# A nanobody against a HIT family protein

An arginine on a surface loop is the landmark of this site, with histidines nearby and a glutamate, a leucine and a valine to one side. The target is a histidine triad (HIT) family protein from Micrococcales, and the binder is a 116-residue nanobody.

Target sequence: MSPSAPPACSFCDISNHRGEASVAVSDELTVAFMDAYPVAPGHVLIVPRRHVPSLDDLSPVEGAALWRMTRLIARRVKAKHAPAVNLHLSDGAEAEQDVSHVHMHVVPRQGDDAVVIELPGTRVSRDELDRVAASLAED

Starting nanobody: QVQLQESGGGLVQPGGSLRLSCAASGDISGIFLMGWYRQSPGKQRELVATIFNNGQTWHVYSVKGRFTISRENAKNAWYLQMNSLKPEDTGVYYCHALSESGEKSWGQGTQVTVSS

The predicted pose of the binder on its target:
Amino acid sequence: MSPSAPPACSFCDISNHRGEASVAVSDELTVAFMDAYPVAPGHVLIVPRRHVPSLDDLSPVEGAALWRMTRLIARRVKAKHAPAVNLHLSDGAEAEQDVSHVHMHVVPRQGDDAVVIELPGTRVSRDELDRVAASLAED
Amino acid sequence: QVQLQESGGGLVQPGGSLRLSCAASGDISGIFLMGWYRQSPGKQRELVATIFNNGQTWHVYSVKGRFTISRENAKNAWYLQMNSLKPEDTGVYYCHALSESGEKSWGQGTQVTVSS
Repeated sequence: MSPSAPPACSFCDISNHRGEASVAVSDELTVAFMDAYPVAPGHVLIVPRRHVPSLDDLSPVEGAALWRMTRLIARRVKAKHAPAVNLHLSDGAEAEQDVSHVHMHVVPRQGDDAVVIELPGTRVSRDELDRVAASLAED
Repeated sequence: QVQLQESGGGLVQPGGSLRLSCAASGDISGIFLMGWYRQSPGKQRELVATIFNNGQTWHVYSVKGRFTISRENAKNAWYLQMNSLKPEDTGVYYCHALSESGEKSWGQGTQVTVSS
């Protein structure tokens, strides 16, 4: 399936200012807008303006711009809404990416809030960790 | 190194049309996007329209339906067709290129004045 196909995309619509979002900050490559179903005040989504379905399709210059905007928004959220943030990006259907357009969540956090993020893990031997690391060092 | 040259600015009455052109020279093979910015007196430069190397376009809301960015590959040229011009469209318009490596290039600007 072609990654350049232009399907209907709500984040593309927002990037073209179709009036469906409260835009906080934008630049040449990215748009930061308020999540319509926020977990807390200051919950922001940051997207590339170009339709980019996955991290594999995100160019290096877009990646740099996305991170720069994320850092700016995280700083402002921490100054104005919450003492901490989580950054959350799902890449792929198995990670529950619900819109096929790359988006970074900036999620405001406070002590004892109702937000739950779990990464359940188990201890693994050093030898197995070394084998996996070696596999990632190779193409 | 990409060099950009704008043309097509001028004085026009409200409701009129202008077509801005941007000619690019130098190493244009690595251009990721071309954009048009404008700067009104006393204001910061704002992005007006963008065309990506894959052909996708974007226009700021205030010009949607009135302005169209386009590309003519054979001439290494980019255009901003501006219709239904309003006094608030007055400003200096700059052509801008961003390379895949993140290098930015700017034209020198062309004045657009919308006044009766």

Numbering runs sequentially along each chain and follows no antibody scheme. All structures and effects on binding described here are computed, and none has been measured. Each step is made on the best design so far and compared with it.

In the starting model, the binder's F52 and Q56, in CDR2, lie against the target's R50, while its W58 covers target residues S15, N16, H17 and R49. The binder's F32, in CDR1, reaches the target's L29, R50, S59, V61 and E62. In CDR3, H96 hydrogen-bonds to the target's E28.

## The edge of CDR2 and the patch around L29

Step 1 is N54→L, after which predicted binding to the target is reduced. The binder's N54, in CDR2, only grazes the target's R50. Leucine is similar in size but cannot hydrogen-bond, so a polar group may suit this spot beside a charged residue better. The variant has no reliable placement on the target, which leaves its contacts unknown.

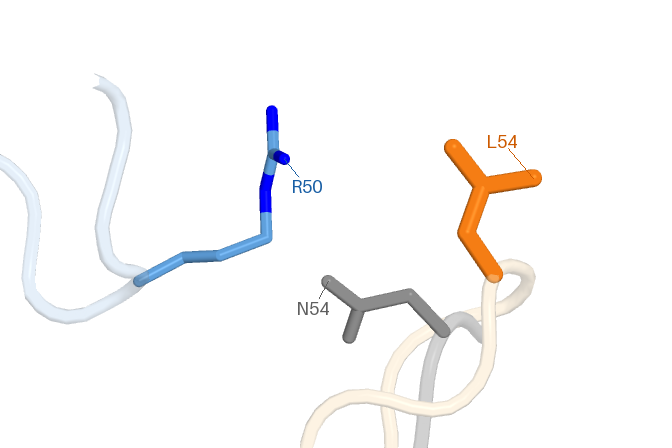
N54→L beside the target's R50, with the old side chain in gray, the new one in orange and target residues in blue. These views use one predicted model apiece and draw its polar contacts as dashes; the text goes by what most predictions agree on, which may be fewer bonds.

In step 2, the L98→T variant, modelled recognition of the target is poorer. The binder's L98, in CDR3, rests against the target's L29 and V61, a small hydrophobic patch. Threonine is shorter and more polar, and probably covers that patch less well, though the model settles on no clear complex.

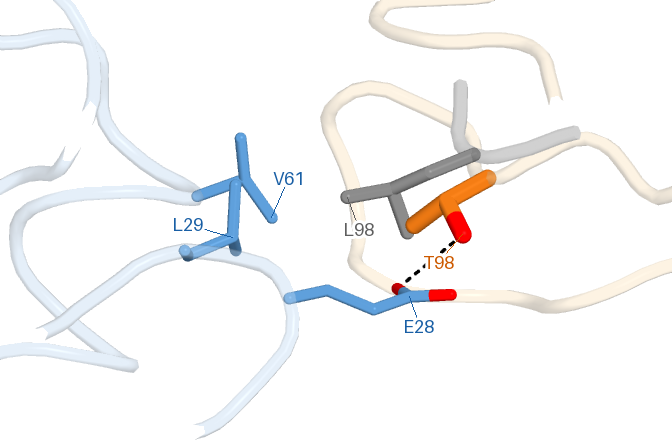
L98→T with the target's E28, L29 and V61.

Step 3 adds L33→R to the binder, which is expected to make binding weaker. The binder's L33, in CDR1, touches the target's E28. Arginine could in principle pair with that glutamate, but no dependable binding geometry emerges. The position may need nonpolar packing more than an opposite charge.

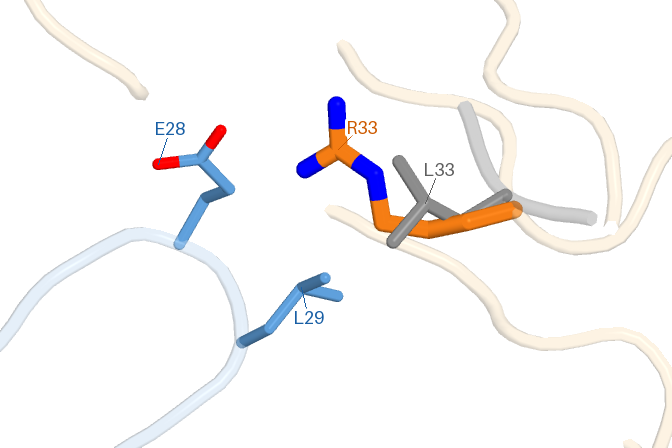
L33→R near the target's E28 and L29.

## CDR1 and CDR2 around R50

Step 4 combines L33→I, F52→Y and Q56→V, and computed binding falls. Isoleucine changes the shape of the binder side chain against the target's E28, and tyrosine adds a hydroxyl to the ring against R50. Valine shortens Q56, which lies along R50, and removes the amide available for hydrogen bonding to the target's H51 backbone. The variant's position is uncertain, and no single swap can be blamed.

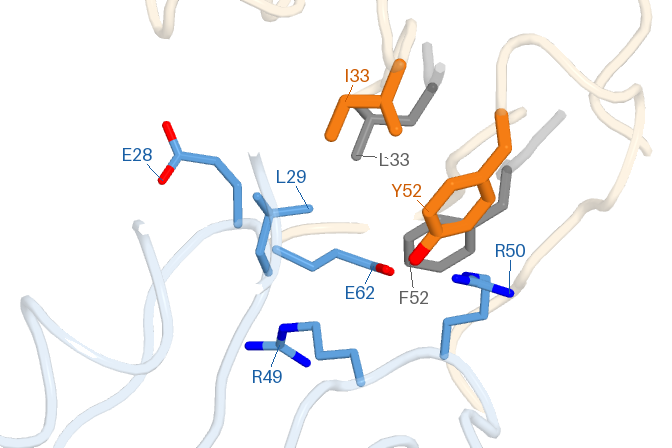
F52→Y and L33→I among the target's E28, L29, R49, R50 and E62.

In step 5, with F32→R, F52→E and Q56→L, predicted recognition is poorer. The binder trades two aromatic rings for charges: one spans the target surface from L29 to E62, and the other lies against R50. Q56 also loses its polar tip. The new charges look complementary to the target's E62 and R50, yet no convincing complex forms, perhaps because too much packing is given up.

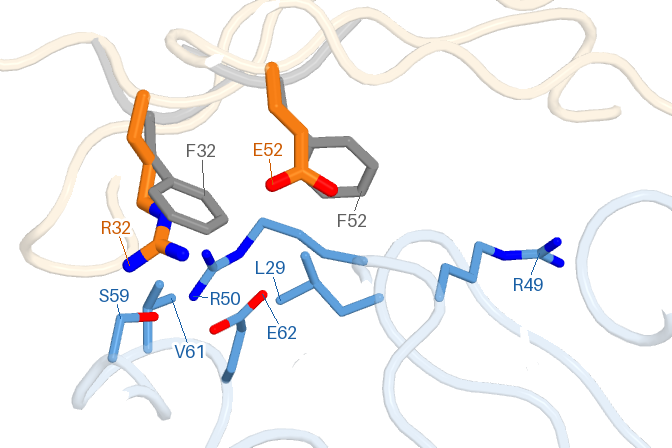
F32→R and F52→E, laid onto the earlier design's pose, with the target's L29, R50, V61 and E62.

Step 6 brings in L33→R, F52→Q and N54→Q, which should weaken predicted binding. It repeats the arginine beside the target's E28, replaces the ring against R50 with a flexible amide, and lengthens the binder's residue 54. The model cannot place this variant with confidence. Since L33→R is unfavorable alone, the result says little about either glutamine.

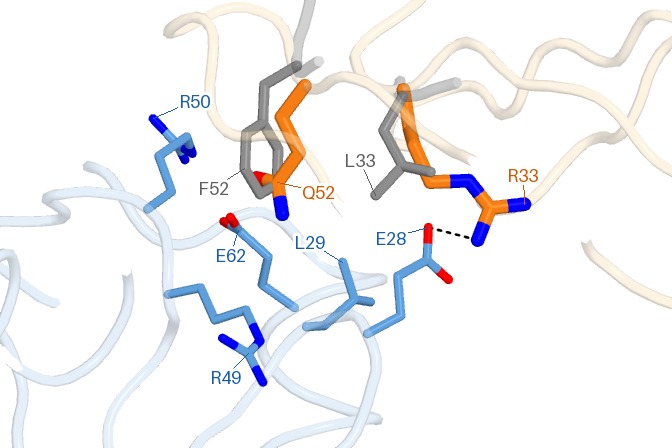
F52→Q and L33→R with the target's E28, L29, R49 and R50.

## The S15 to H17 stretch

Step 7 makes N54→E, W58→K and E100→I, and modelled binding is reduced. The binder's N54 and E100 (in CDR3) only brush the target's R50 and V61, respectively. W58 does much more, hydrogen-bonding to the target's S15 backbone and lying across S15, N16, H17 and R49. Lysine lacks that broad face and would bring a positive charge near R49. This makes it the likeliest cause, but the swaps are not separated and the new contacts are unresolved.

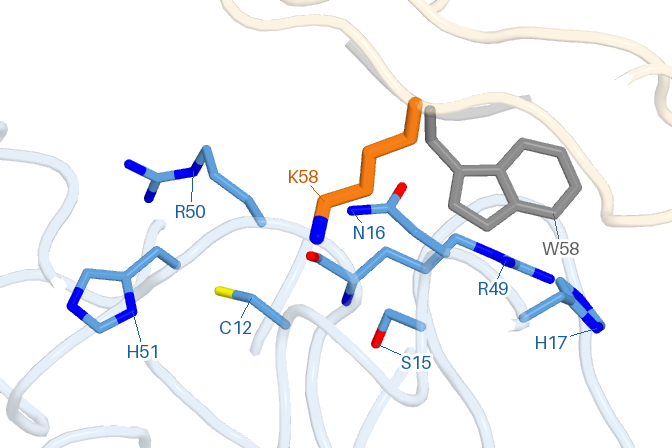
W58→K, laid onto the earlier design's pose, with the target's S15, N16, H17 and R49.

## The CDR2 tip and the CDR3 flank

In step 8, the N53→Y variant, predicted recognition of the target is better. The binder's N53, in CDR2, makes no consistent contact, whereas Y53 lies against the target's R50 and hydrogen-bonds to it. Tyrosine suits arginine, offering a long reach, a ring for the flat charged group to rest on, and a hydroxyl. A close approach of like charges, between the binder's K64 and the target's R18, also disappears. N53→Y is carried forward.

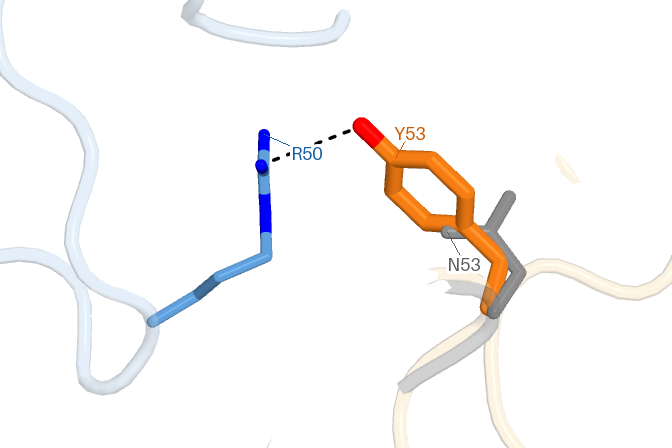
N53→Y beside the target's R50.

Step 9 adds N54→Q, G102→Y and K104→Y, and binding is expected to be much weaker. All of these binder residues are peripheral: N54 skims the target's R50, while G102 and K104, in CDR3, skim V61 and E28. A ring in place of glycine may crowd or reshape the loop, and losing lysine removes a positive charge near E28. Without a trustworthy model of the complex, these remain guesses.

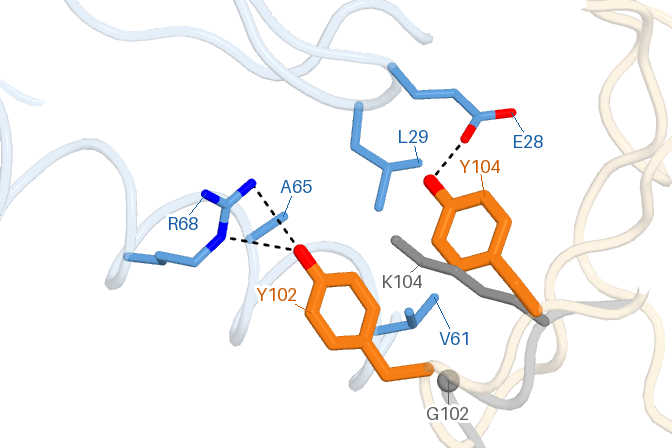
G102→Y and K104→Y near the target's E28, L29 and V61.

Step 10 is F52→M, Y53→V and L98→Q, and computed binding drops sharply. The binder loses both rings against the target's R50, along with the tyrosine's hydrogen bond, and the leucine against L29 becomes polar. No stable placement is found. Weakening both parts of the interface at once could explain the size of the drop.

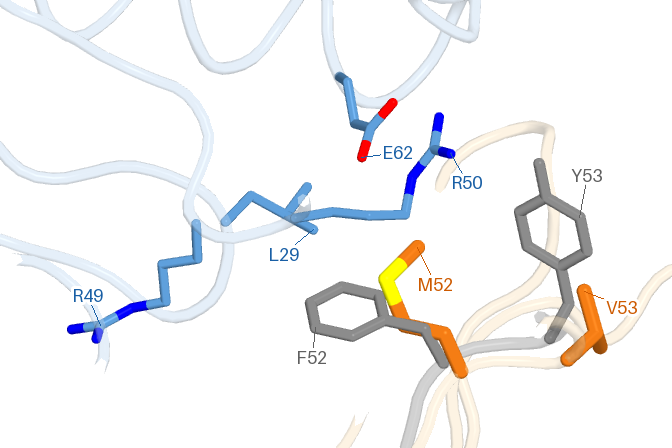
F52→M and Y53→V, laid onto the earlier design's pose, with the target's L29, R49, R50 and E62.

## Residues 52 and 53 against R50

In step 11, the Y53→E variant, modelled recognition is poorer. Glutamate might be expected to pair with the target's R50, but it makes no lasting contact, and the tyrosine's packing and hydrogen bond are gone. Elsewhere, the binder's L33 gains the target's L29 while W58 loses H17. Like the original asparagine, glutamate seems to lack the reach or shape to engage R50 from here.

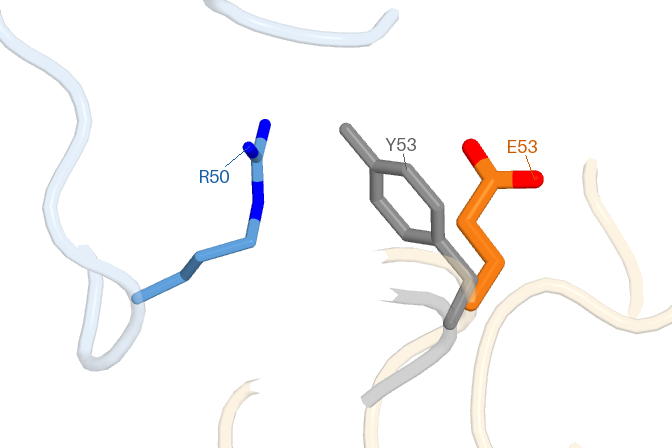
Y53→E beside the target's R50.

Step 12 adds F52→Y alone, which is predicted to make binding tighter. The ring still lies against the target's R50, and the contact changes are all elsewhere. The binder's Q56 gains a hydrogen bond to R50, and W58 gains packing and a hydrogen bond with S15. Meanwhile, the binder's Y53 loses its hydrogen bond to R50, F32 loses L29, and L47 loses E28.

The hydroxyl may act by slightly reseating the binder. This swap is also part of step 4, on an earlier background, which shows how an unfavorable combination can hide a useful change. F52→Y is carried forward.

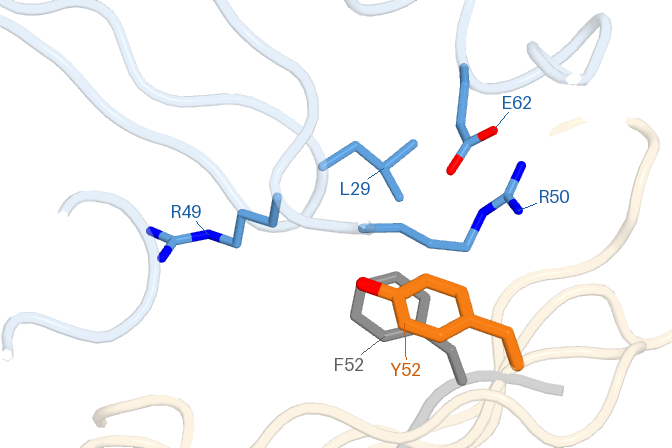
F52→Y with the target's L29, R49, R50 and E62.

## CDR1 and the surface around E28

Step 13 is I31→F, after which predicted binding is essentially unchanged. Neither side chain at this CDR1 position keeps contact with the target, which fits a neutral result. The binder's W58 loses its contact with the target's R49 at no evident cost. The best design so far keeps I31.

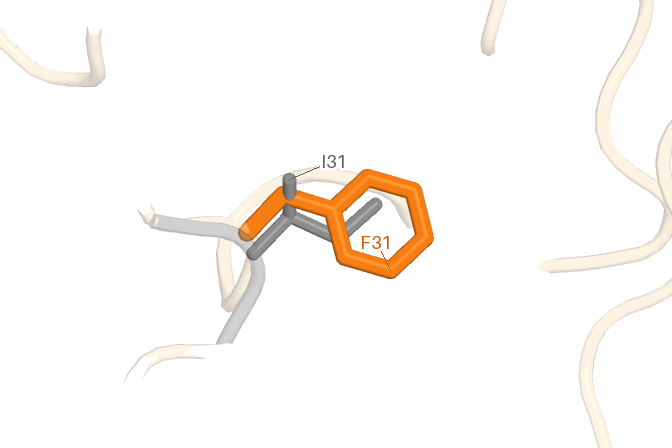
I31→F, with no target residue close enough to be drawn.

In step 14, with F32→L, Y52→M and Y53→S, computed recognition is far poorer. Going in, the binder's F32 lies against the target's S59, V61 and E62, Y52 rests on R50, and Y53 touches R50 only lightly. Each ring becomes a nonaromatic side chain, and the model no longer finds a definite fit. This suggests that the rings matter as a group, without ranking them.

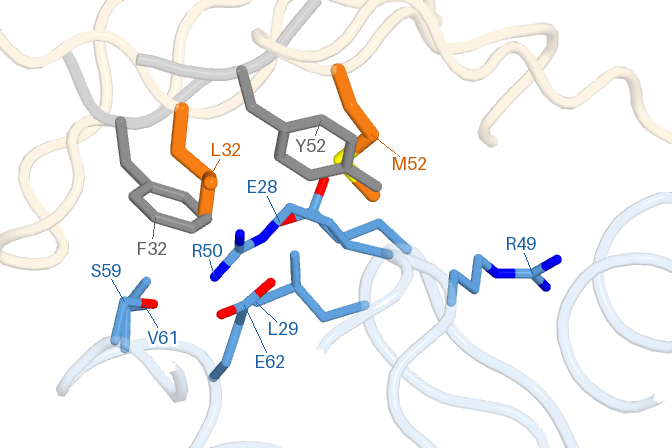
F32→L and Y52→M with the target's L29, R50, S59, V61 and E62.

Step 15 adds H96→N, which is expected to make binding much weaker. The binder's H96 both lies against the target's E28 and hydrogen-bonds to it. Asparagine can also donate hydrogen bonds, but it is shorter and holds no contact here. The binder's Q56 also loses its hydrogen bond to R50, and W58 loses packing and a hydrogen bond with S15.

New contacts do not compensate: the binder's L47 meets E28, L98 meets V61, and K104 forms a salt bridge with E28. The histidine appears to help position the whole interface.

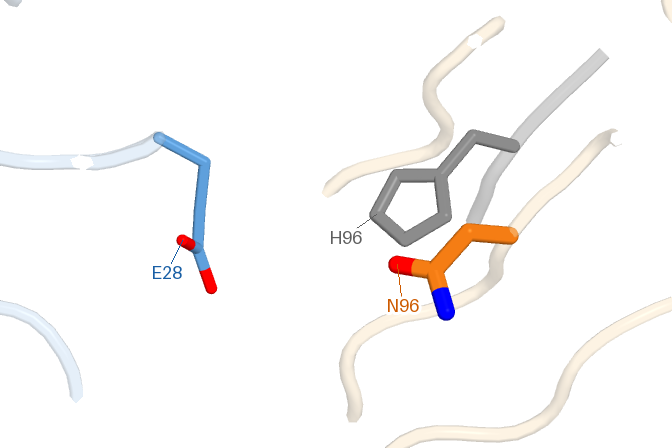
H96→N beside the target's E28.

Step 16 combines I31→F, L33→F and N54→D, and predicted binding improves. The binder's F31 still stays clear of the target. F33 keeps the contact with the target's E28 and extends to L29, as a larger hydrophobic side chain can. D54 turns a glancing contact with R50 into a salt bridge, supplying a negative charge at about the length of asparagine.

Elsewhere, the binder's F32 regains the target's L29, Q56 settles against H51 but loses its hydrogen bond to R50, and K104 pairs with E28. Because I31→F is neutral alone, the gain probably comes from the other swaps, though neither is isolated. All three are carried forward.

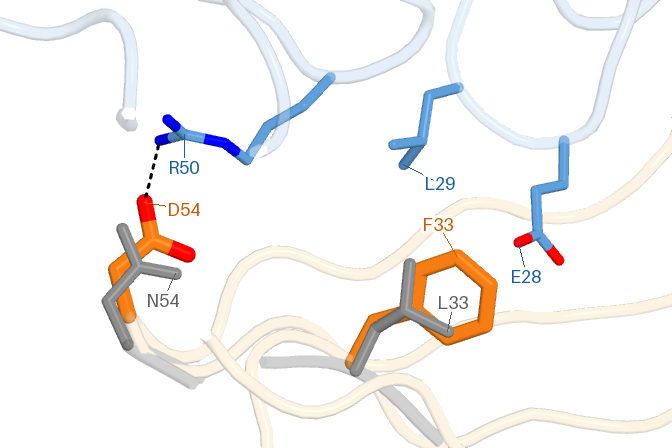
L33→F and N54→D with the target's E28, L29 and R50.

## The whole interface

The best design overall comes from step 16 and carries I31→F, L33→F, F52→Y, N53→Y and N54→D. Its predicted binding is far better than that of the starting nanobody, and its interface is modelled with confidence.

Final nanobody: QVQLQESGGGLVQPGGSLRLSCAASGDISGFFFMGWYRQSPGKQRELVATIYYDGQTWHVYSVKGRFTISRENAKNAWYLQMNSLKPEDTGVYYCHALSESGEKSWGQGTQVTVSS

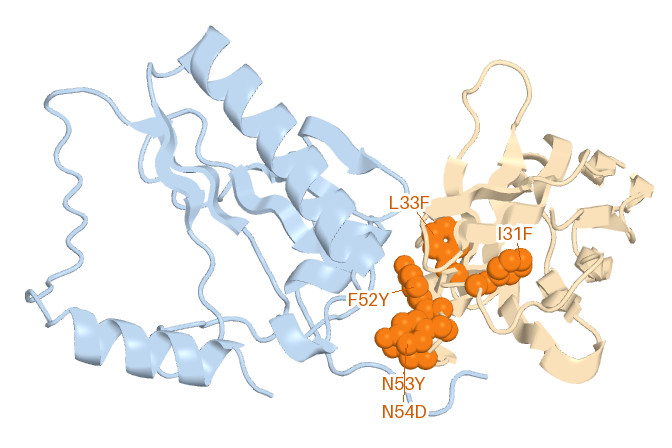
The final complex, with the target in pale blue, the binder in pale orange and the side chains that differ from the start as orange spheres.

## What this target wants

Around the target's R50, the predictions favor tyrosines at binder positions 52 and 53, although Y53 has no firm contact in the final model. An aspartate at 54 supplies the salt bridge, and Q56 links to the target's H51 backbone. Next door, the binder's W58 covers S15, N16 and R49, with framework residues V60 and Y61 extending the contact along N16 to R18.

At the target's E28, the predictions favor keeping the binder's H96, the position where a single swap costs most. It is supported by a hydrogen bond from framework Y37 and a salt bridge from K104. The neighboring surface, from L29 across to V61 and E62, takes large hydrophobic side chains: the binder's F32, F33 and L98. Position 31 appears to matter little.

The predictions argue against asparagine at binder position 96, threonine at 98, leucine at 54, and removing several aromatic rings at once. They also disfavor trading a packing residue for a charge simply because the opposite charge is nearby, as with arginine at 33 or glutamate at 53.